# Tuning a minibinder against a ribonuclease P protein

The target is the ribonuclease P protein component of a Chloroflexota bacterium.

Target sequence: MMVAVMQRHLRLHRQEDFHRLRATGRVWRHPFFILSVTSNNLPHNRYGFVTSKQLGSAVTRNRIRRRLREVMSRAHPFLLSGYDLALIARVPVAGQSYQAITVAVHGLLKQAGLWETER

Starting binder sequence: MSEEQEAANQARLEEIAAEYPGFSAEWLAQIFDAILQSGYGLSSEQILQEILDIIEEQLEQDAEAAQ

A model of the two together, with the target as the first chain:
């Protein structure tokens, strides 16, 4: 089954949920991204993708968010459940390859201890 | 970074949190530290501006979602 687009119920988009994340979340860093994470009471994770105007035009920011959604969609089946996550893109991420972005995001998820440890 | 600069940065983050109640000072301080330790040599002013730009985009997204 193709997982090309992140399903709506996995999206963190309500103002109230972002407020809770920004009030209670823990933060991990990478030169390209900041990851903020808080627990939720759901049987699944939810993902938010944050940019800033420093990253470029609206077209550029939308492209960055779309690439991040794709990376997280592919990682999703291998992550621990029950967390709300916000991935905040930093200015240095502009111009990075899809592979470099993937490596950076995977490293942040490891630092946060979010990979499932079944292996 | 000196103790005086750290106190000034914290005071500024608290002012920002007071202006934008959806963003706690504790969370903003974590963001500040994350940007500072990224290794790019940014000044406190540059870091605070990046934080304000992040807040602005989030508020725009919140306003769009409310429509």
């Amino acid at each position: 089954m193709m997982v090309a687009v992140m399903q709506r119920h996995l999206r963190l988009h309500r103002q109230e949920d972002f407020h809770r994340l920004r009030a209670t979340g823990r933060v991990w860093r990478h030169p390209f991204f900041i990851l903020s994470v808080t627990s939720n009471n759901l049987p699944h994770n939810r993902y938010g993708f944050v940019t800033s105007k420093q990253l470029g035009s609206a077209v550029t920011r939308n492209r960055i968010r779309r690439r991040l959604r794709e990376v997280m969609s592919r990682a999703h089946p291998f992550l621990l459940s029950g967390y709300d996550l916000a991935l905040i893109a930093r200015v240095p991420v502009a111009g990075q390859s899809y592979q470099a972005i993937t490596v950076a995001v995977h490293g942040l998820l490891k630092q946060a201890g979010l990979w499932e440890t079944e292996r | 970074m000196s103790e005086e600069q750290e106190a000034a940065n914290q005071a500024r983050l608290e002012e920002i949190a007071a202006e934008y109640p959806g963003f706690s000072a504790e969370w903003l301080a974590q963001i500040f530290d994350a940007i500072l330790q990224s290794g790019y040599g940014l000044s406190s002013e540059q870091i605070l501006q990046e934080i304000l730009d992040i807040i602005e985009e989030q508020l725009e997204q919140d306003a769009e979602a409310a429509q």

Every structure and binding outcome described here comes from prediction, and none has been measured.

## The binder's second and third helices

Round 1 puts glutamate in place of Gln30, glycine in place of Gln37 and glutamate in place of Gln58 in the starting binder. Predicted affinity is lower, so the starting design remains the parent sequence, the best so far and the one mutated next. All three glutamines donate or accept hydrogen bonds: Gln30 with the backbone of target Gly25 and Val27, Gln37 with target Arg29, and Gln58 with target Arg22. Disturbing these may be the cost, but the variant cannot be placed reliably on the target.

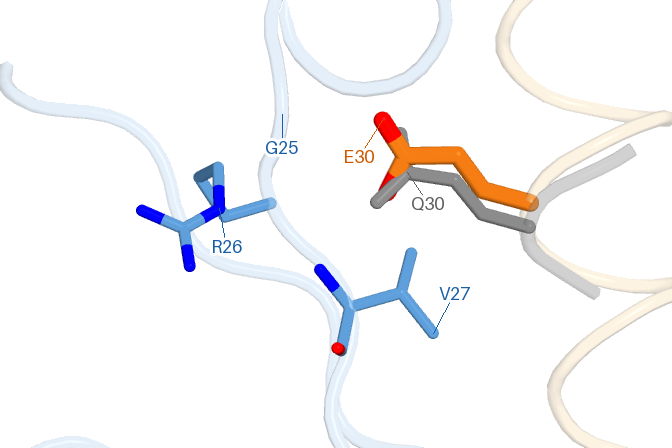
Glutamate (orange) in place of binder Gln30 (gray), with target Gly25, Arg26 and Val27 in blue. These views use one predicted model apiece and draw its polar contacts as dashes; the description keeps to bonds found in a majority of the models.

Round 2 tries arginine in place of Ala34, phenylalanine in place of Gln49 and tyrosine in place of Glu60. The variant scores far below the parent sequence, and its binding position is uncertain. In the parent, Ala34 sits against target Arg29 and Ile34, Gln49 grazes target Gln54, and Glu60 forms a salt bridge with target Lys53. A new arginine could crowd and repel Arg29, while tyrosine cannot supply the negative charge.

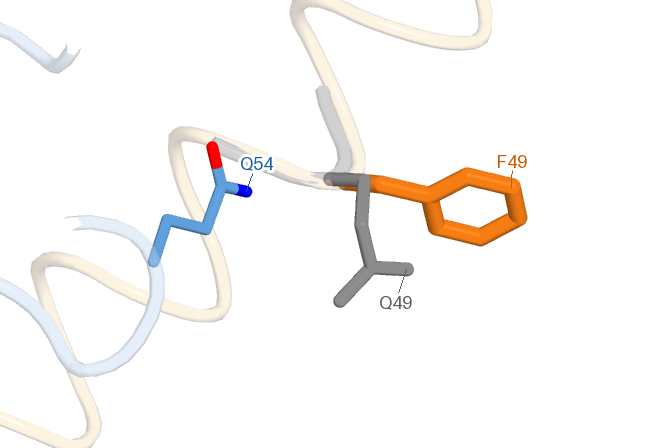
Phenylalanine in place of binder Gln49, overlaid on the parent's pose, with target Gln54.

Round 3 brings leucine in place of Ser24, valine in place of Trp27 and histidine in place of Asp62. Predicted affinity is much lower, with no dependable model of the complex. The parent's Trp27 lies against target Arg22, Ser36 and Ile88 and hydrogen-bonds to that serine, which valine cannot do. Ser24's hydrogen bond and Asp62's salt bridge, both with target Arg22, are also at stake, so the blame may be shared.

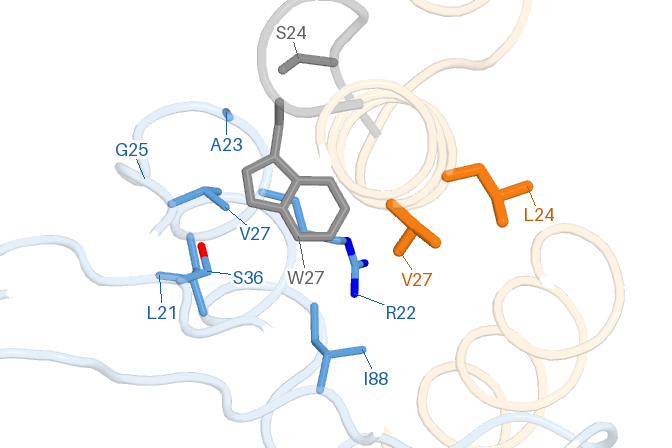
Valine in place of binder Trp27 and leucine in place of Ser24, overlaid on the parent's pose, with target Arg22, Ser36 and Ile88.

Round 4 makes one mutation in helix 3, methionine in place of Gln58, and scores above the parent sequence. Glutamine hydrogen-bonds to target Arg22 and touches target Val50, whereas methionine packs against both. A flexible, nonpolar side chain probably suits a site formed by a valine and the carbon stem of an arginine. Nearby, binder Glu57 trades several polar contacts for packing on Val50, binder Gln61 bonds to the backbone of target Phe49, and binder Ala65 reaches target His13. Met58 is carried forward.

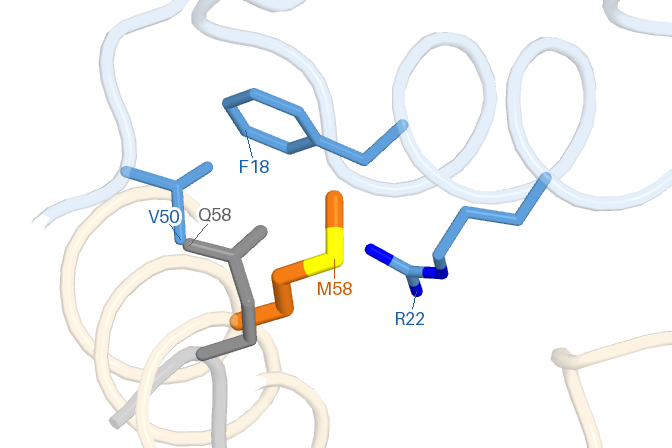
Methionine in place of binder Gln58, with target Phe18, Arg22 and Val50.

## The binder's loops and third helix

Round 5 combines serine in place of Gly22, glycine in place of Gln30 and alanine in place of Ser38. Predicted affinity is essentially unchanged, and the parent sequence stays. Ser22 keeps the backbone hydrogen bond to target Arg22, adds a side-chain bond to it and touches target His19. Gly30, however, gives up glutamine's bonds to the target backbone, and binder Glu57 loses its salt bridge to target Arg65. Position 38 remains marginal. Gains and losses may cancel.

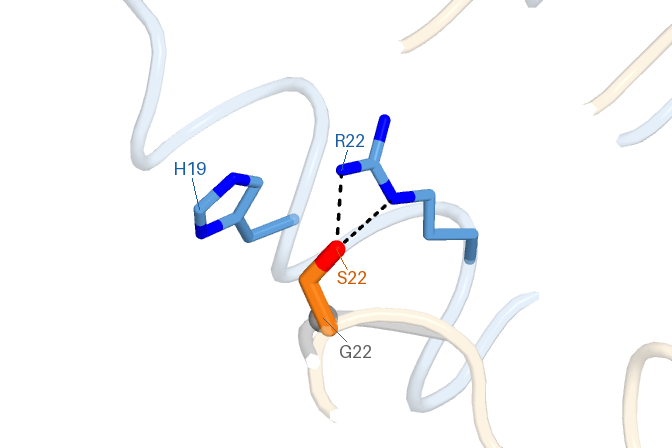
Serine in place of binder Gly22, with target His19 and Arg22.

Round 6 puts glutamate in place of Ala66, at the end of helix 3. It scores below the parent sequence and is dropped. Alanine has no consistent contact with the target and glutamate only brushes target Gln15, so the contacts do not explain the loss.

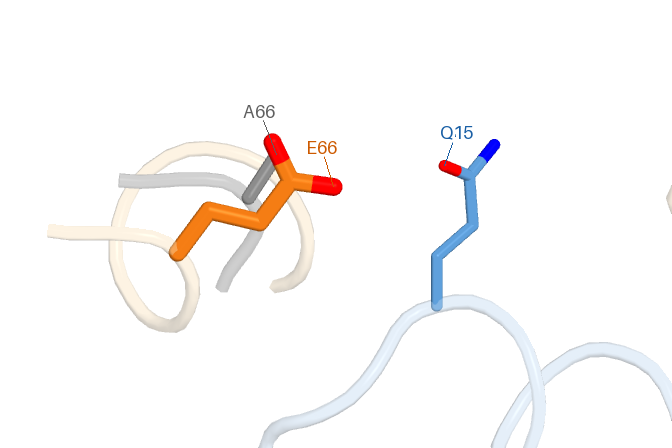
Glutamate in place of binder Ala66, with target Gln15.

Round 7 tests arginine in place of Glu50, tyrosine in place of Glu60 and leucine in place of Ala66. Predicted affinity is far lower. The glutamates' salt bridges to target Arg90 and Lys53 disappear, as does the one between binder Asp62 and target Arg22. Arg50 instead rests on target Gln54, Tyr60 skims target Gln15, and Leu66 meets target His13. The new packing seems a poor exchange for charge pairing on this basic surface.

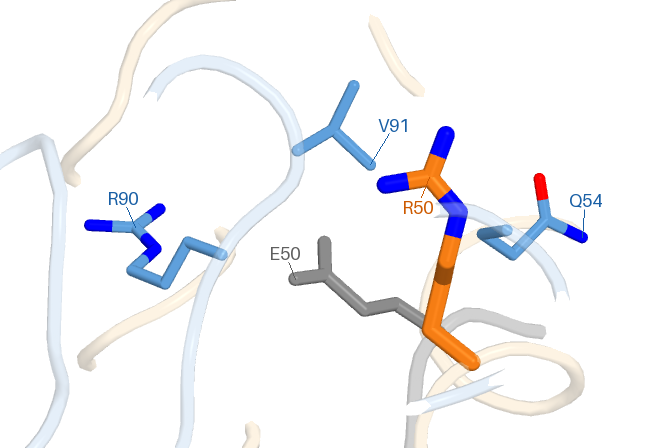
Arginine in place of binder Glu50, with target Gln54, Arg90 and Val91.

Round 8 uses serine in place of Gly22, glutamate in place of Ser24 and leucine in place of Gln49. Predicted affinity is higher, and all three enter the parent sequence. Ser22 again engages target His19 and Arg22, this time with binder Gln30 intact. Glu24 bonds backbone to backbone with target Arg22 and rests on target Ala23, while binder Asp62 gains a hydrogen bond to target His19. Leu49 makes no lasting contact, which points to the loop, although no mutation is tested alone.

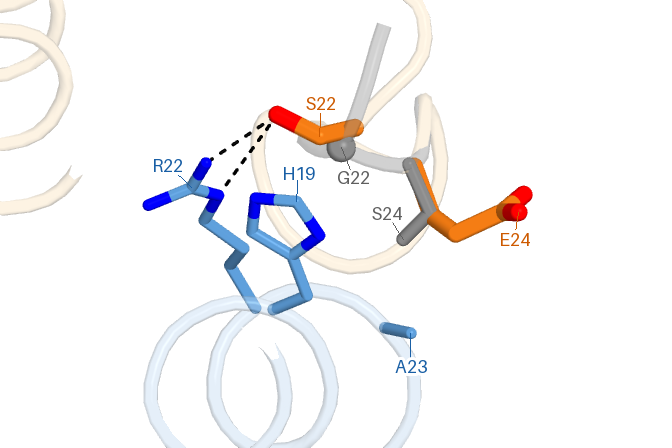
Glutamate in place of binder Ser24 and serine in place of Gly22, with target His19, Arg22 and Ala23.

Round 9 introduces proline in place of Phe23, phenylalanine in place of Leu42 and leucine in place of Asp62. The result scores far below the parent sequence and has no trustworthy pose. In the parent, Phe23 leans on target Arg22, Asp62 pairs with that arginine and bonds to target His19, and Leu42 hardly reaches target Arg90. Proline may distort the loop, and leucine cannot reproduce aspartate's polar contacts.

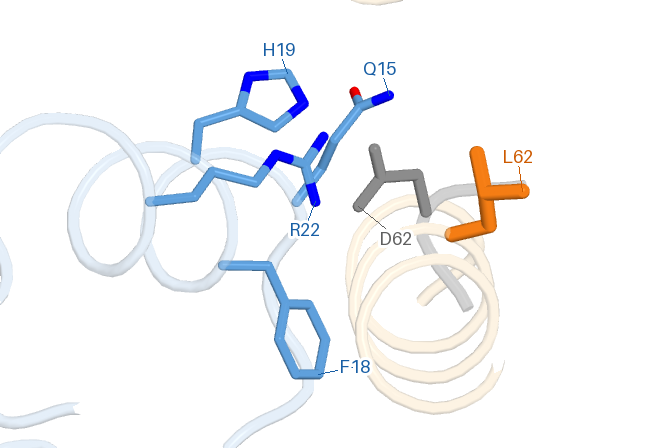
Leucine in place of binder Asp62, overlaid on the parent's pose, with target Gln15, His19 and Arg22.

## The face against the target's strands

Round 10 puts methionine in place of Gln30, phenylalanine in place of Glu50 and lysine in place of Ile54. Predicted affinity is much lower, and the complex cannot be modelled with confidence. The mutations remove the amide that bonds to the backbone of target Gly25 and Val27, remove the acid paired with target Arg90, and put a charge where isoleucine meets target Ile88. Any of these could matter.

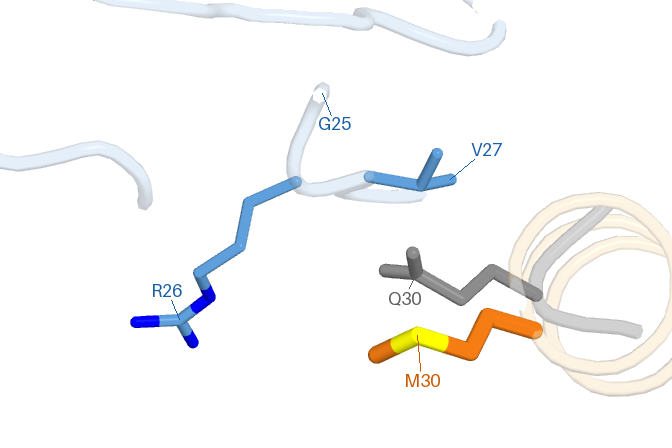
Methionine in place of binder Gln30, overlaid on the parent's pose, with target Gly25, Arg26 and Val27.

Round 11, with tyrosine in place of Gln37 in helix 2, scores far below the parent sequence. The glutamine lies against target Arg29. Aromatic rings often stack well on arginine, but this variant has no reliable pose, leaving the cause of the drop unexplained.

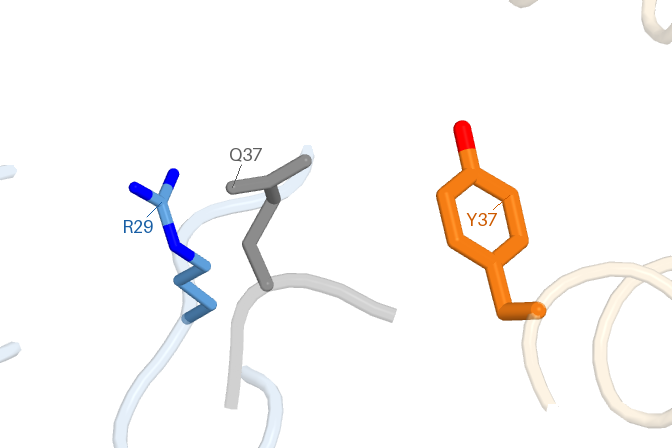
Tyrosine in place of binder Gln37, overlaid on the parent's pose, with target Arg29.

Round 12 tries aspartate in place of Trp27, glutamine in place of Ser38 and tryptophan in place of Glu50. Predicted affinity is far lower, and the binder's placement is unclear. The parent's Trp27 spans target Arg22, Gly25, Val27, Ser36 and Ile88, a patch that a short, charged aspartate is unlikely to cover. Ser38 makes little contact, but replacing Glu50 again removes the charge partner of target Arg90.

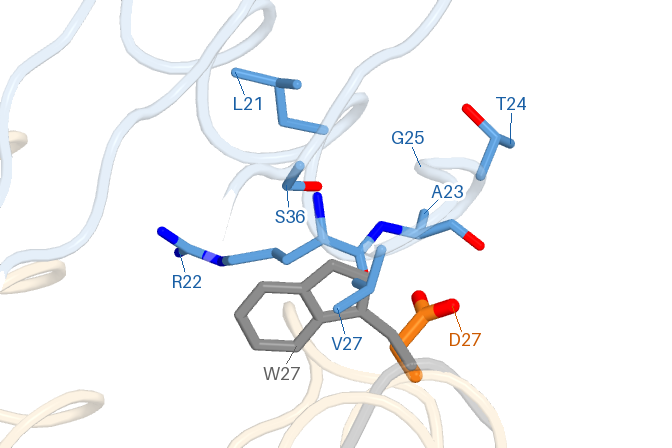
Aspartate in place of binder Trp27, overlaid on the parent's pose, with target Leu21, Arg22, Gly25, Val27 and Ser36.

Round 13 has phenylalanine in place of Ile54 in helix 3 as its only mutation. It scores far below the parent sequence. Both side chains contact target Ile88. Elsewhere, binder Asp53 gains a hydrogen bond to target Ser52, but binder Glu24 loses its backbone bond to target Arg22 and binder Glu50 stops packing against target Arg90. The larger ring may shift how the whole binder sits.

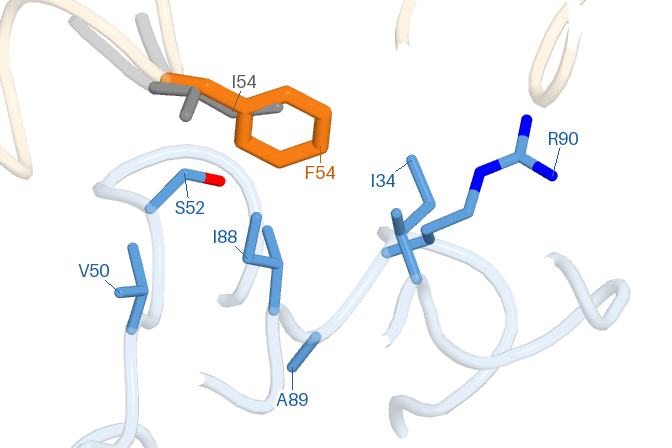
Phenylalanine in place of binder Ile54, with target Ile34, Val50, Ile88 and Arg90.

Round 14 puts glutamate in place of Ala34 in helix 2. Predicted affinity is much lower, and no convincing pose emerges. The alanine fits against target Arg29 and Ile34. Glutamate might seem a natural partner for the arginine, but there may be too little room. Arginine at this position in round 2, though accompanied by other mutations, fits the same reading.

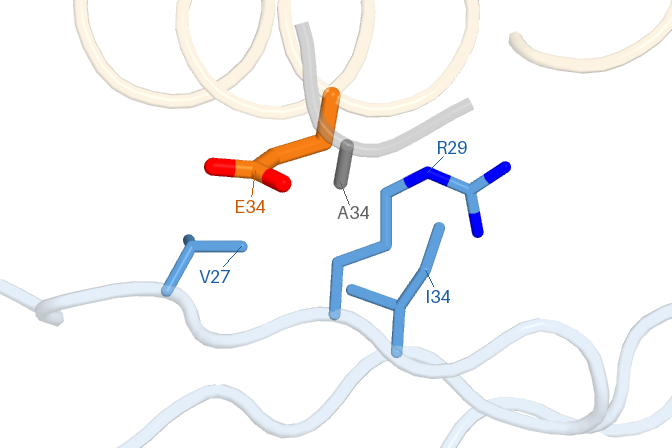
Glutamate in place of binder Ala34, with target Val27, Arg29 and Ile34.

## Around target Arg22 and Arg29

Round 15 combines serine in place of Glu24, tyrosine in place of Gln37 and lysine in place of Leu49. The variant scores above the parent sequence and replaces it. Ser24 retains the backbone bond to target Arg22 and the contact with target Ala23, and its hydroxyl adds bonds to the backbone of both. Tyr37 lies against target Arg29, while Lys49 has no persistent contact. Tyrosine alone scores far below the same parent in round 11, so its effect appears to depend on the accompanying mutations, and none can take sole credit.

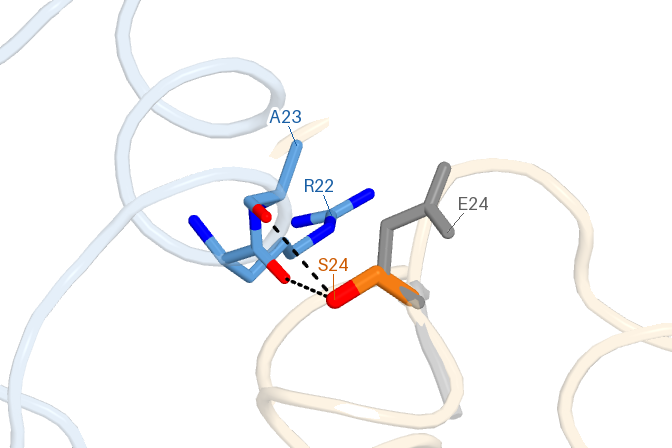
Serine in place of binder Glu24, with target Arg22 and Ala23.

Round 16 tests arginine in place of Phe23, glycine in place of Asp33 and lysine in place of Leu59. Predicted affinity is far lower, without a reliable pose. In the parent, Phe23 rests on target Arg22, Leu59 grazes it, and Asp33 just reaches target Arg29. New positive charges near Arg22 may repel it, and glycine may loosen helix 2.

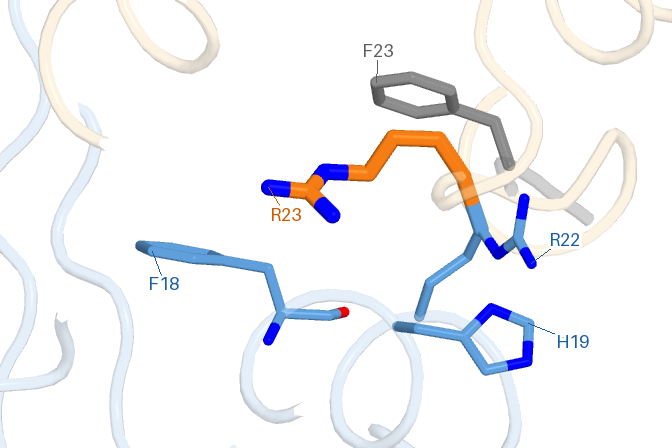
Arginine in place of binder Phe23, with target Phe18, His19 and Arg22.

## The whole interface

The best design comes from round 15. It scores far above the starting binder, and its interface is predicted with confidence. It carries Ser22, Tyr37, Lys49 and Met58, with position 24 back at its original serine.

Final binder sequence: MSEEQEAANQARLEEIAAEYPSFSAEWLAQIFDAILYSGYGLSSEQILKEILDIIEEMLEQDAEAAQ

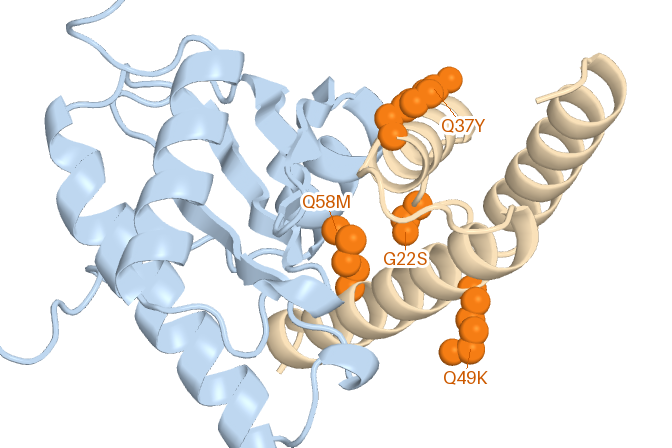
The final complex, with the target pale blue, the binder pale orange and the side chains that differ from the start as orange spheres.

The predictions favor a binder that surrounds target Arg22, using Ser22 and Ser24 for hydrogen bonds, Phe23, Trp27 and Met58 for packing, and Asp62 for a salt bridge. Of the retained mutations, only the flexible, nonpolar Met58 is shown to raise predicted affinity on its own.

Against the target's strands, they favor a large aromatic at binder position 27, a glutamine at 30 to reach the target backbone, a small alanine at 34 and an aliphatic isoleucine at 54. Along helix 3, they favor the acidic Glu50 and Glu60 opposite target Arg90 and Lys53. The evidence for positions 27, 30, 50 and 60 comes from combined mutations and is less direct.

The changes to avoid, on these predictions, are bulk or charge at binder position 34, a larger ring at 54, and removing acids or adding positive charges opposite the target's basic residues. Tyrosine at 37 is favored only alongside Ser24 and Lys49, so it should be judged in the sequence that will carry it.